User: A phenylalanine on one of the target's helices lies against a cluster of binder methionines. The target is an Arm DNA-binding domain-containing protein from Gammaproteobacteria.

Target sequence: MPLTEIAAKQAKWSGKPSGDKLADEKGLFLLINKSGKYWRLKYRFAGKEKKLSIGVYPEISLKEARVQRDEARRMIAEGVDPSLVRKQNKAAIRLASENSFEALAREWHQSQLALWCIFRSKMNTYSGLK

Starting binder: SEEEVQRMLRLMRATVYFLFRQQGRRAALQMIEMMRAEIRRAGDSRDARRMLRELDEIEREIQ

Co-folded model of the target and the binder:
């Protein structure tokens, strides 16, 4: 049974150390802990079970979480691991400016390069364009 | 084949939008330009033009 807006809004952390999980469909669930409510996507990739962090409820609505789940699942269906995309973190960027800016900037750029390399590889296997 | 082009168009759209939502407009536009360059490097064809049009549409949608 899919998650409802009311259920997501009214959900409260039970105190369970591992958090509470309210499942939607197609691997999307809401994780509730003492810090808040977090959208996660459970999926399999290259034979491994993985979990993707989508965002924080209610900043990211149920409707938006479902859109992002579907986008990620499309990537997975074509052999692209959505975990390659890293969230921009203002605190980490500020800290990198004070400590190791090049390391953080390199990691952020590497994520985009990885996605592009995968896209280029798929273009090459699509020989009608060469 | 038509099926392969449609899969590529859907992958392009999903990838750019997921990047847009996770890293913002600048990252998404950067990916679009990198994809354009790769498509153009592959040569001018009907499928290449369709892919470029799809990226144009996505760019308009996220601006």

How do they fit together?

Expert: Every structure and binding outcome here is computed rather than measured. That phenylalanine is target F119, which with M123 and Y126 forms a nonpolar strip facing the three-helix binder. Binder helix 1 also reaches a second target patch around L52, M75, P82 and V85.

User: What does trial 1, E4D/R41A, do?

Expert: Binder E4, in helix 1, rests on target Y126, while R41, in helix 2, grazes target R120 and N124. Predicted affinity decreases against the start, and no reliable pose emerges to show why.

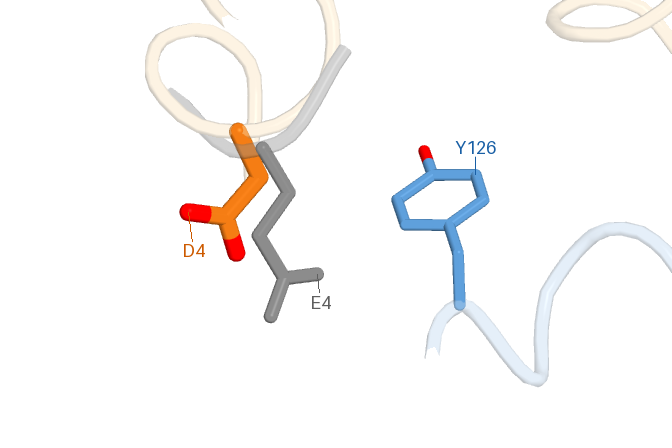
E4D near target Y126, overlaid on the starting pose, with the old side chain gray, the new one orange and target residues blue. Only one of the repeated predictions is pictured each time, with dashes for its possible hydrogen bonds; the discussion ignores those that don't recur across predictions.

User: And trial 2, A27L/I39H/A42M?

Expert: In binder helix 2, I39 touches target F119 and M123, while both alanines only skim the target. The modelled interaction gets much weaker. The new contacts are uncertain, but histidine may be too polar for that strip.

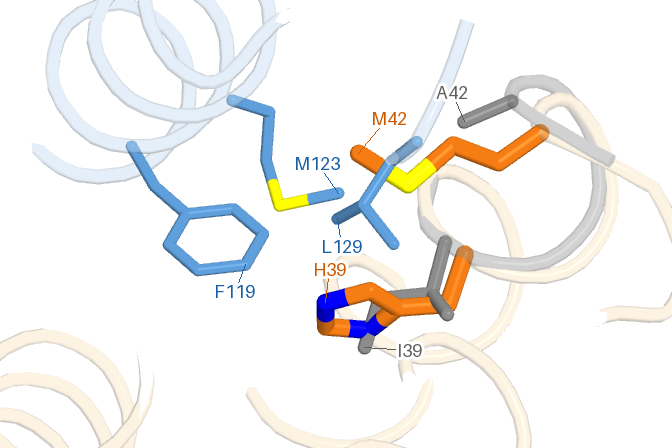
A42M and I39H on the starting pose, with target F119, M123 and L129.

User: What about R21K/I39Q in trial 3?

Expert: Besides I39, this replaces helix 1's R21, which touches target Q68 and forms a salt bridge with E71. It is a far poorer predicted binder, with no dependable placement. Polarity at position 39 is again a suspect, though lysine might also bridge less well.

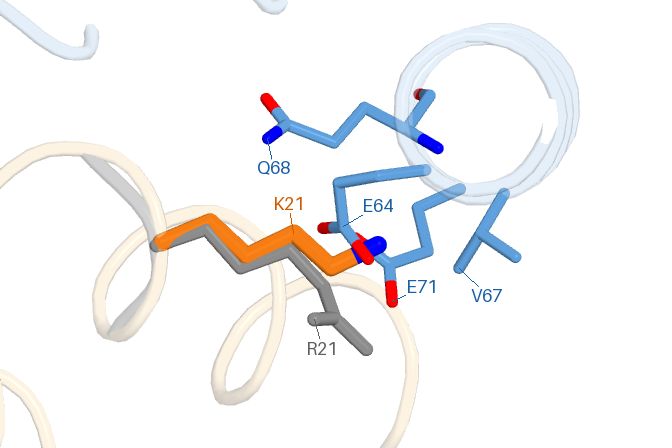
R21K superimposed on the starting pose, beside target Q68 and E71.

User: How does trial 4, F18S/M31L, fare?

Expert: Binder F18, in helix 1, sits in the patch around target M75, and M31, in helix 2, meets target Q112 and L115. The pair is expected to hurt. The pose is unresolved, but serine probably leaves the ring's space unfilled.

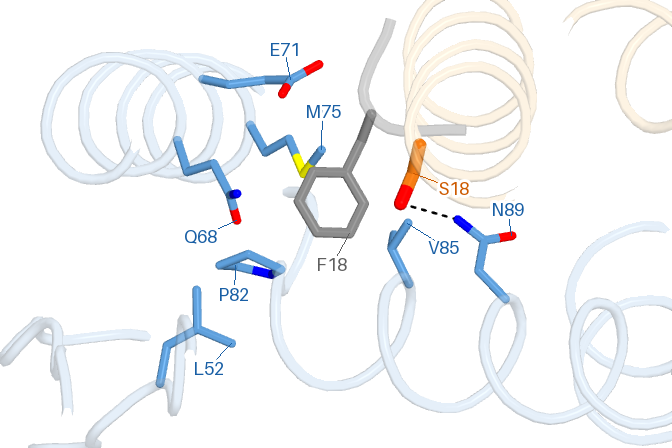
F18S among target L52, M75, P82 and V85.

User: Trial 5 is E4Y/R10Q/L11M. What happens?

Expert: Along binder helix 1, E4 touches target Y126, R10 lies against the like-charged target R74, and L11 contacts target M75, E78, V80 and K122. Predicted affinity decreases, without a trustworthy pose. Any relief of charge repulsion seems to be outweighed.

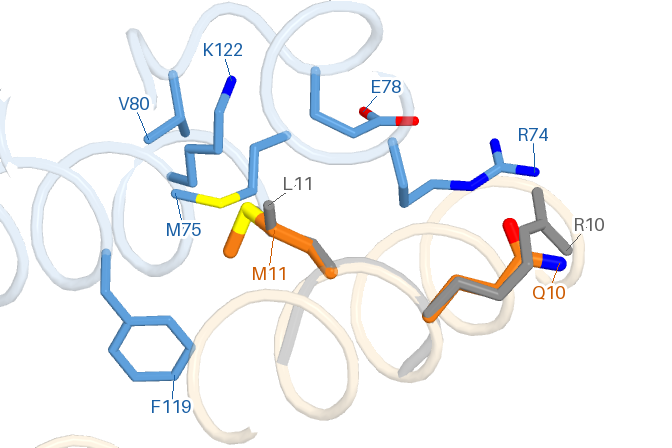
L11M and R10Q on the starting pose, with target R74, M75, E78 and K122.

User: And F18E/M35W/E38D in trial 6?

Expert: Binder F18 changes along with helix 2's M35 and E38, which both lean on target F119. The modelled interaction gets far weaker, and its geometry is unclear. Burying a charge at position 18 could be costly, as could crowding F119 with tryptophan.

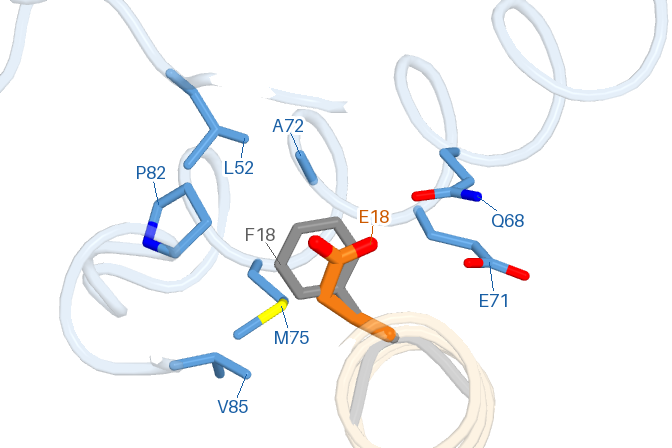
F18E overlaid on the starting pose, amid target L52, E71, M75 and V85.

User: What comes of trial 7, Q22H/A27E/M34F?

Expert: Binder Q22, in helix 1, hydrogen-bonds to target Q68 and, backbone to backbone, Q88. In helix 2, A27 brushes target W108 and Q112, and M34 rests on target W116. This is a poorer predicted binder, too uncertainly placed for contacts to explain it.

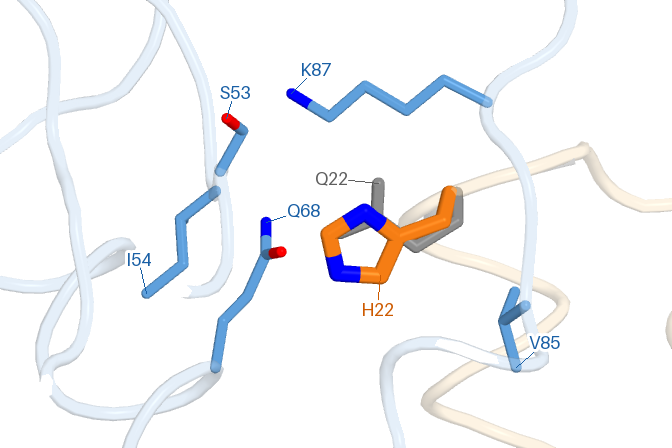
Q22H on the starting pose, near target Q68, V85 and K87.

User: What about trial 8, F18D/Q23N/Q30N?

Expert: Beyond F18, this alters helix 1's Q23, hydrogen-bonded to target W108 and the R86 backbone, and helix 2's Q30, bonded to target Q112. The mutations are expected to hurt. No pose is convincing, but aspartate may suit the nonpolar patch badly, and the asparagines may fall short of their partners.

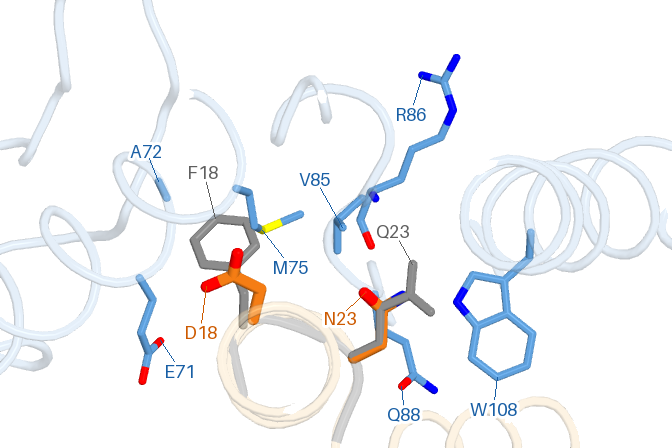
F18D and Q23N on the starting pose, with target M75, V85, R86 and W108.

User: And trial 9, E4K/F18L/A42M?

Expert: Binder E4 meets target Y126, F18 occupies the target's M75 patch, and A42 grazes target M123, L129 and K130. Predicted affinity decreases, so the start remains the running best. The placement is doubtful, though leucine may cover the patch less fully than a ring.

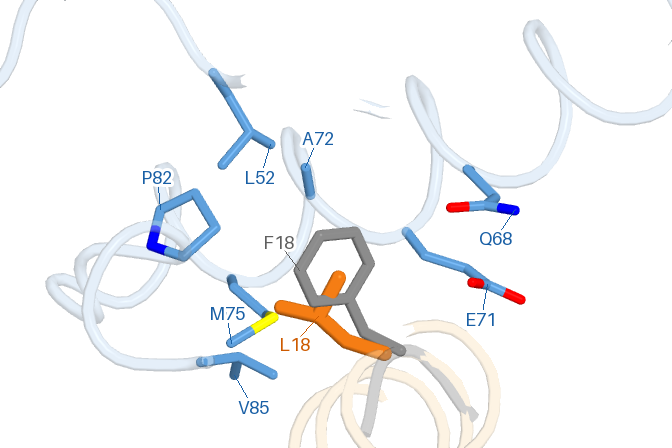
F18L superimposed on the starting pose, among target L52, M75, P82 and V85.

User: What does T15M/F18W do in trial 10?

Expert: Binder T15, a helical turn from F18, only brushes target M75, which F18 contacts fully. The result is a better predicted binder and becomes the running best. M15 reaches target L115 and F119. W18 keeps the nonpolar contacts, trades target E71 for Q68, and hydrogen-bonds to the target's P82 backbone.

Tryptophan offers a larger ring and an NH donor, and methionine a longer nonpolar reach, so either could be responsible. The gains apparently outweigh losses elsewhere, including binder Q22's hydrogen bond to target Q68.

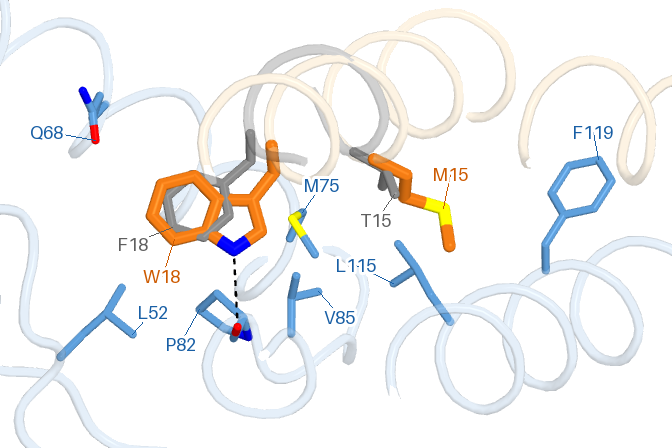
F18W and T15M with target M75, P82, V85, L115 and F119.

User: How about trial 11, A14V/W18K?

Expert: In binder helix 1, A14 touches target R74, and W18 fills the patch beside target P82. The modelled interaction gets much weaker, with no settled pose. Putting a charge in place of the large ring is the likely cause, though valine may contribute.

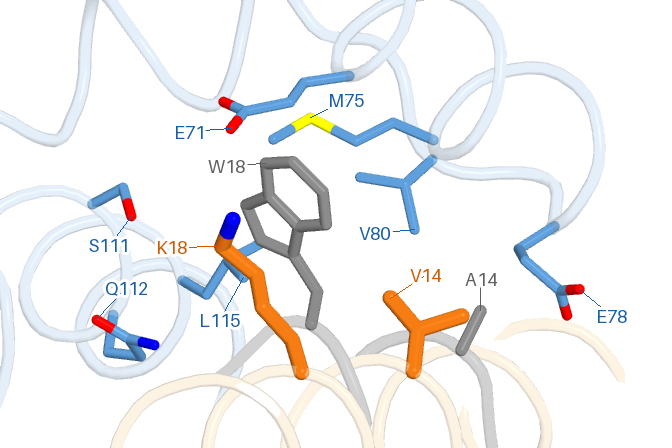
W18K and A14V with target E71, M75, E78 and L115.

User: Trial 12 is V5L/R21Y/A42M. How does it compare?

Expert: In the running best, helix 1's V5 has a backbone hydrogen bond to target Y126, R21 bridges to target E71, and A42 touches target L129. Predicted affinity increases greatly, and all three mutations carry forward. L5 lies against target Y126, Y21 against target Q68 and E71, and M42 against target M123. Binder Y17 and Q22 also gain contact with target E71 and K87, respectively, while binder E4 loses a hydrogen bond to target S127.

Fuller coverage of the nonpolar strip is a plausible reason, but no mutation is isolated, and A42M also appears in poorer predicted binders.

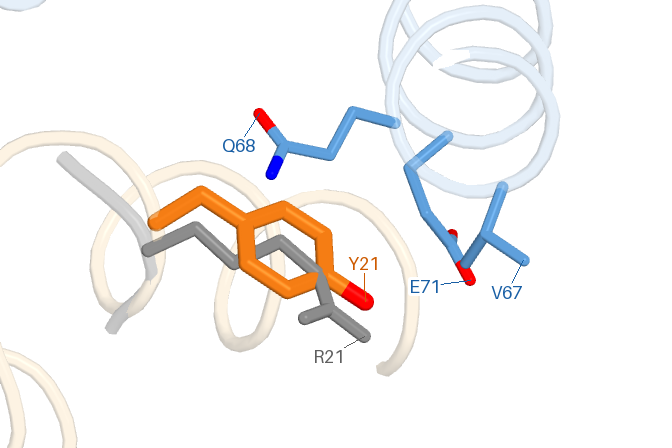
R21Y beside target V67, Q68 and E71.

User: And Q30N/M42R in trial 13?

Expert: Binder Q30 now only skims target Q112, while M42 rests on target M123. The pair is expected to hurt badly. The new contacts are unreliable, but charged arginine may be a poor partner for that methionine.

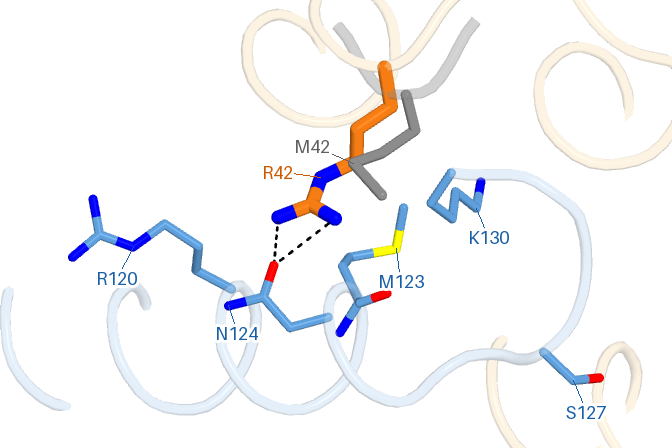
M42R near target R120, M123 and N124.

User: What happens in trial 14, Y17E/Y21R?

Expert: Both tyrosines, in binder helix 1, touch target E71, and Y21 also meets target Q68. Predicted affinity is about unchanged, and the running best stays. E17 grazes target R74, while R21 forms salt bridges with target E64 and E71. Those bridges may offset the lost aromatic contacts, although other contacts shift along the helix too.

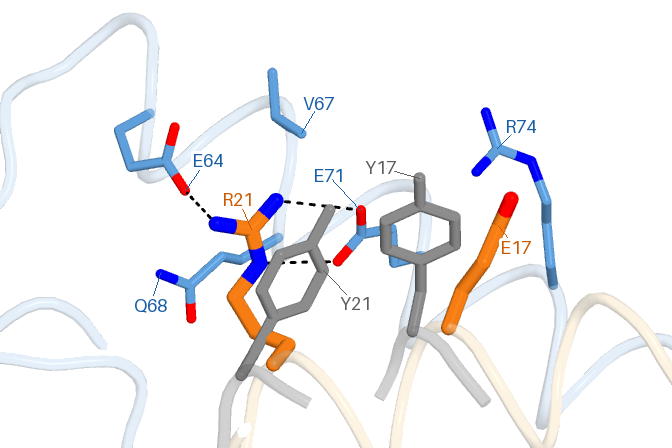
Y21R and Y17E with target E64, Q68, E71 and R74.

User: And trial 15, Y21R/E57R?

Expert: Binder Y21 lies on target Q68 and E71, whereas E57, in helix 3, has no lasting target contact. This is a far poorer predicted binder. R21 keeps both partners and bridges to E71, R57 makes no consistent contact, and binder Q22 loses target K87. These contacts hardly explain the drop. Since trial 14 tolerates Y21R, the cause may be E57R or the added positive charge overall.

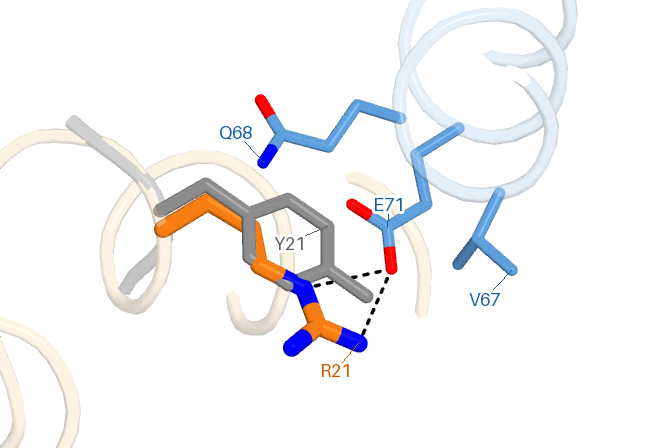
Y21R next to target V67, Q68 and E71.

User: How does A27Q/M42R fare in trial 16?

Expert: Binder A27 lightly touches target Q112, and M42 covers target M123. Predicted affinity decreases sharply, leaving no credible pose. The parallel with trial 13 points to M42R, perhaps repelled by target R120, though it never appears alone.

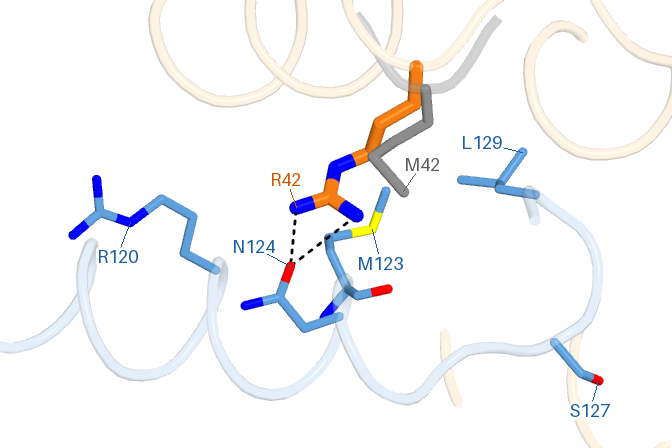
M42R among target R120, M123, S127 and L129.

User: What about trial 17, Y21Q/M35F?

Expert: Binder Y21 contacts target Q68 and E71, and M35 presses on target F119. The modelled interaction gets far weaker, and the arrangement is uncertain. Glutamine offers neither tyrosine's ring nor arginine's charge, and rigid phenylalanine may fit F119 less well than flexible methionine, so either could matter.

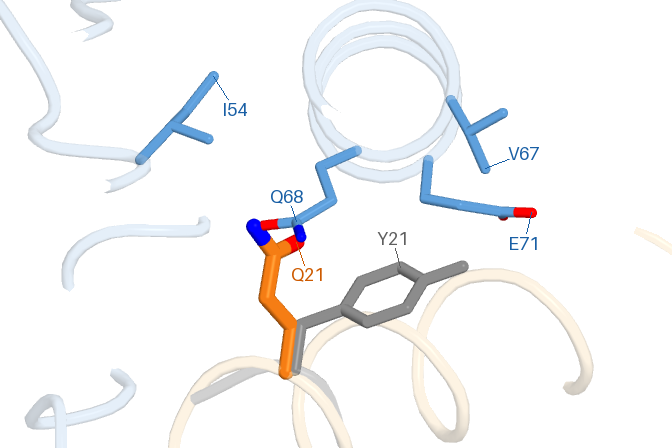
Y21Q overlaid on the running best's pose, near target I54, V67, Q68 and E71.

User: Which design is best overall?

Expert: The design from trial 12, a far better predicted binder than the start, with a confidently modelled interface. It carries V5L/T15M/F18W/R21Y/A42M.

Final sequence: SEEELQRMLRLMRAMVYWLFYQQGRRAALQMIEMMRAEIRRMGDSRDARRMLRELDEIEREIQ

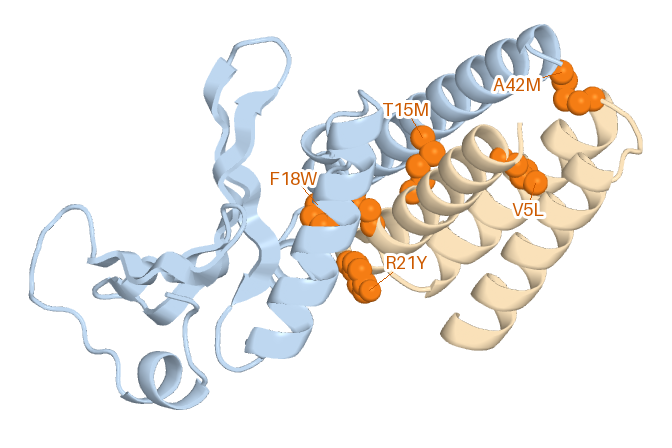
The whole final complex, target pale blue and binder pale orange, with side chains that differ from the start as orange spheres.

User: So what does this target want from a binder?

Expert: The predictions favor covering both nonpolar surfaces, though preferences at single positions are inferred from grouped mutations. For the patch around target M75 and P82, they favor a large aromatic at binder position 18, particularly tryptophan with its hydrogen bond to the target backbone. Along the strip they favor aliphatic side chains and methionines: binder M12, M15, M35 and I39 around target F119, and binder L5, M8, M42 and M51 over target M123 and Y126.

At the polar edge, binder position 21 can meet target E71 with tyrosine or, in some settings, arginine, while binder Q22 and Q23 hydrogen-bond to the target's loop backbone. The predictions disfavor designs with smaller or charged residues at position 18, polar ones at 39, aromatics at 35 or arginine at 42.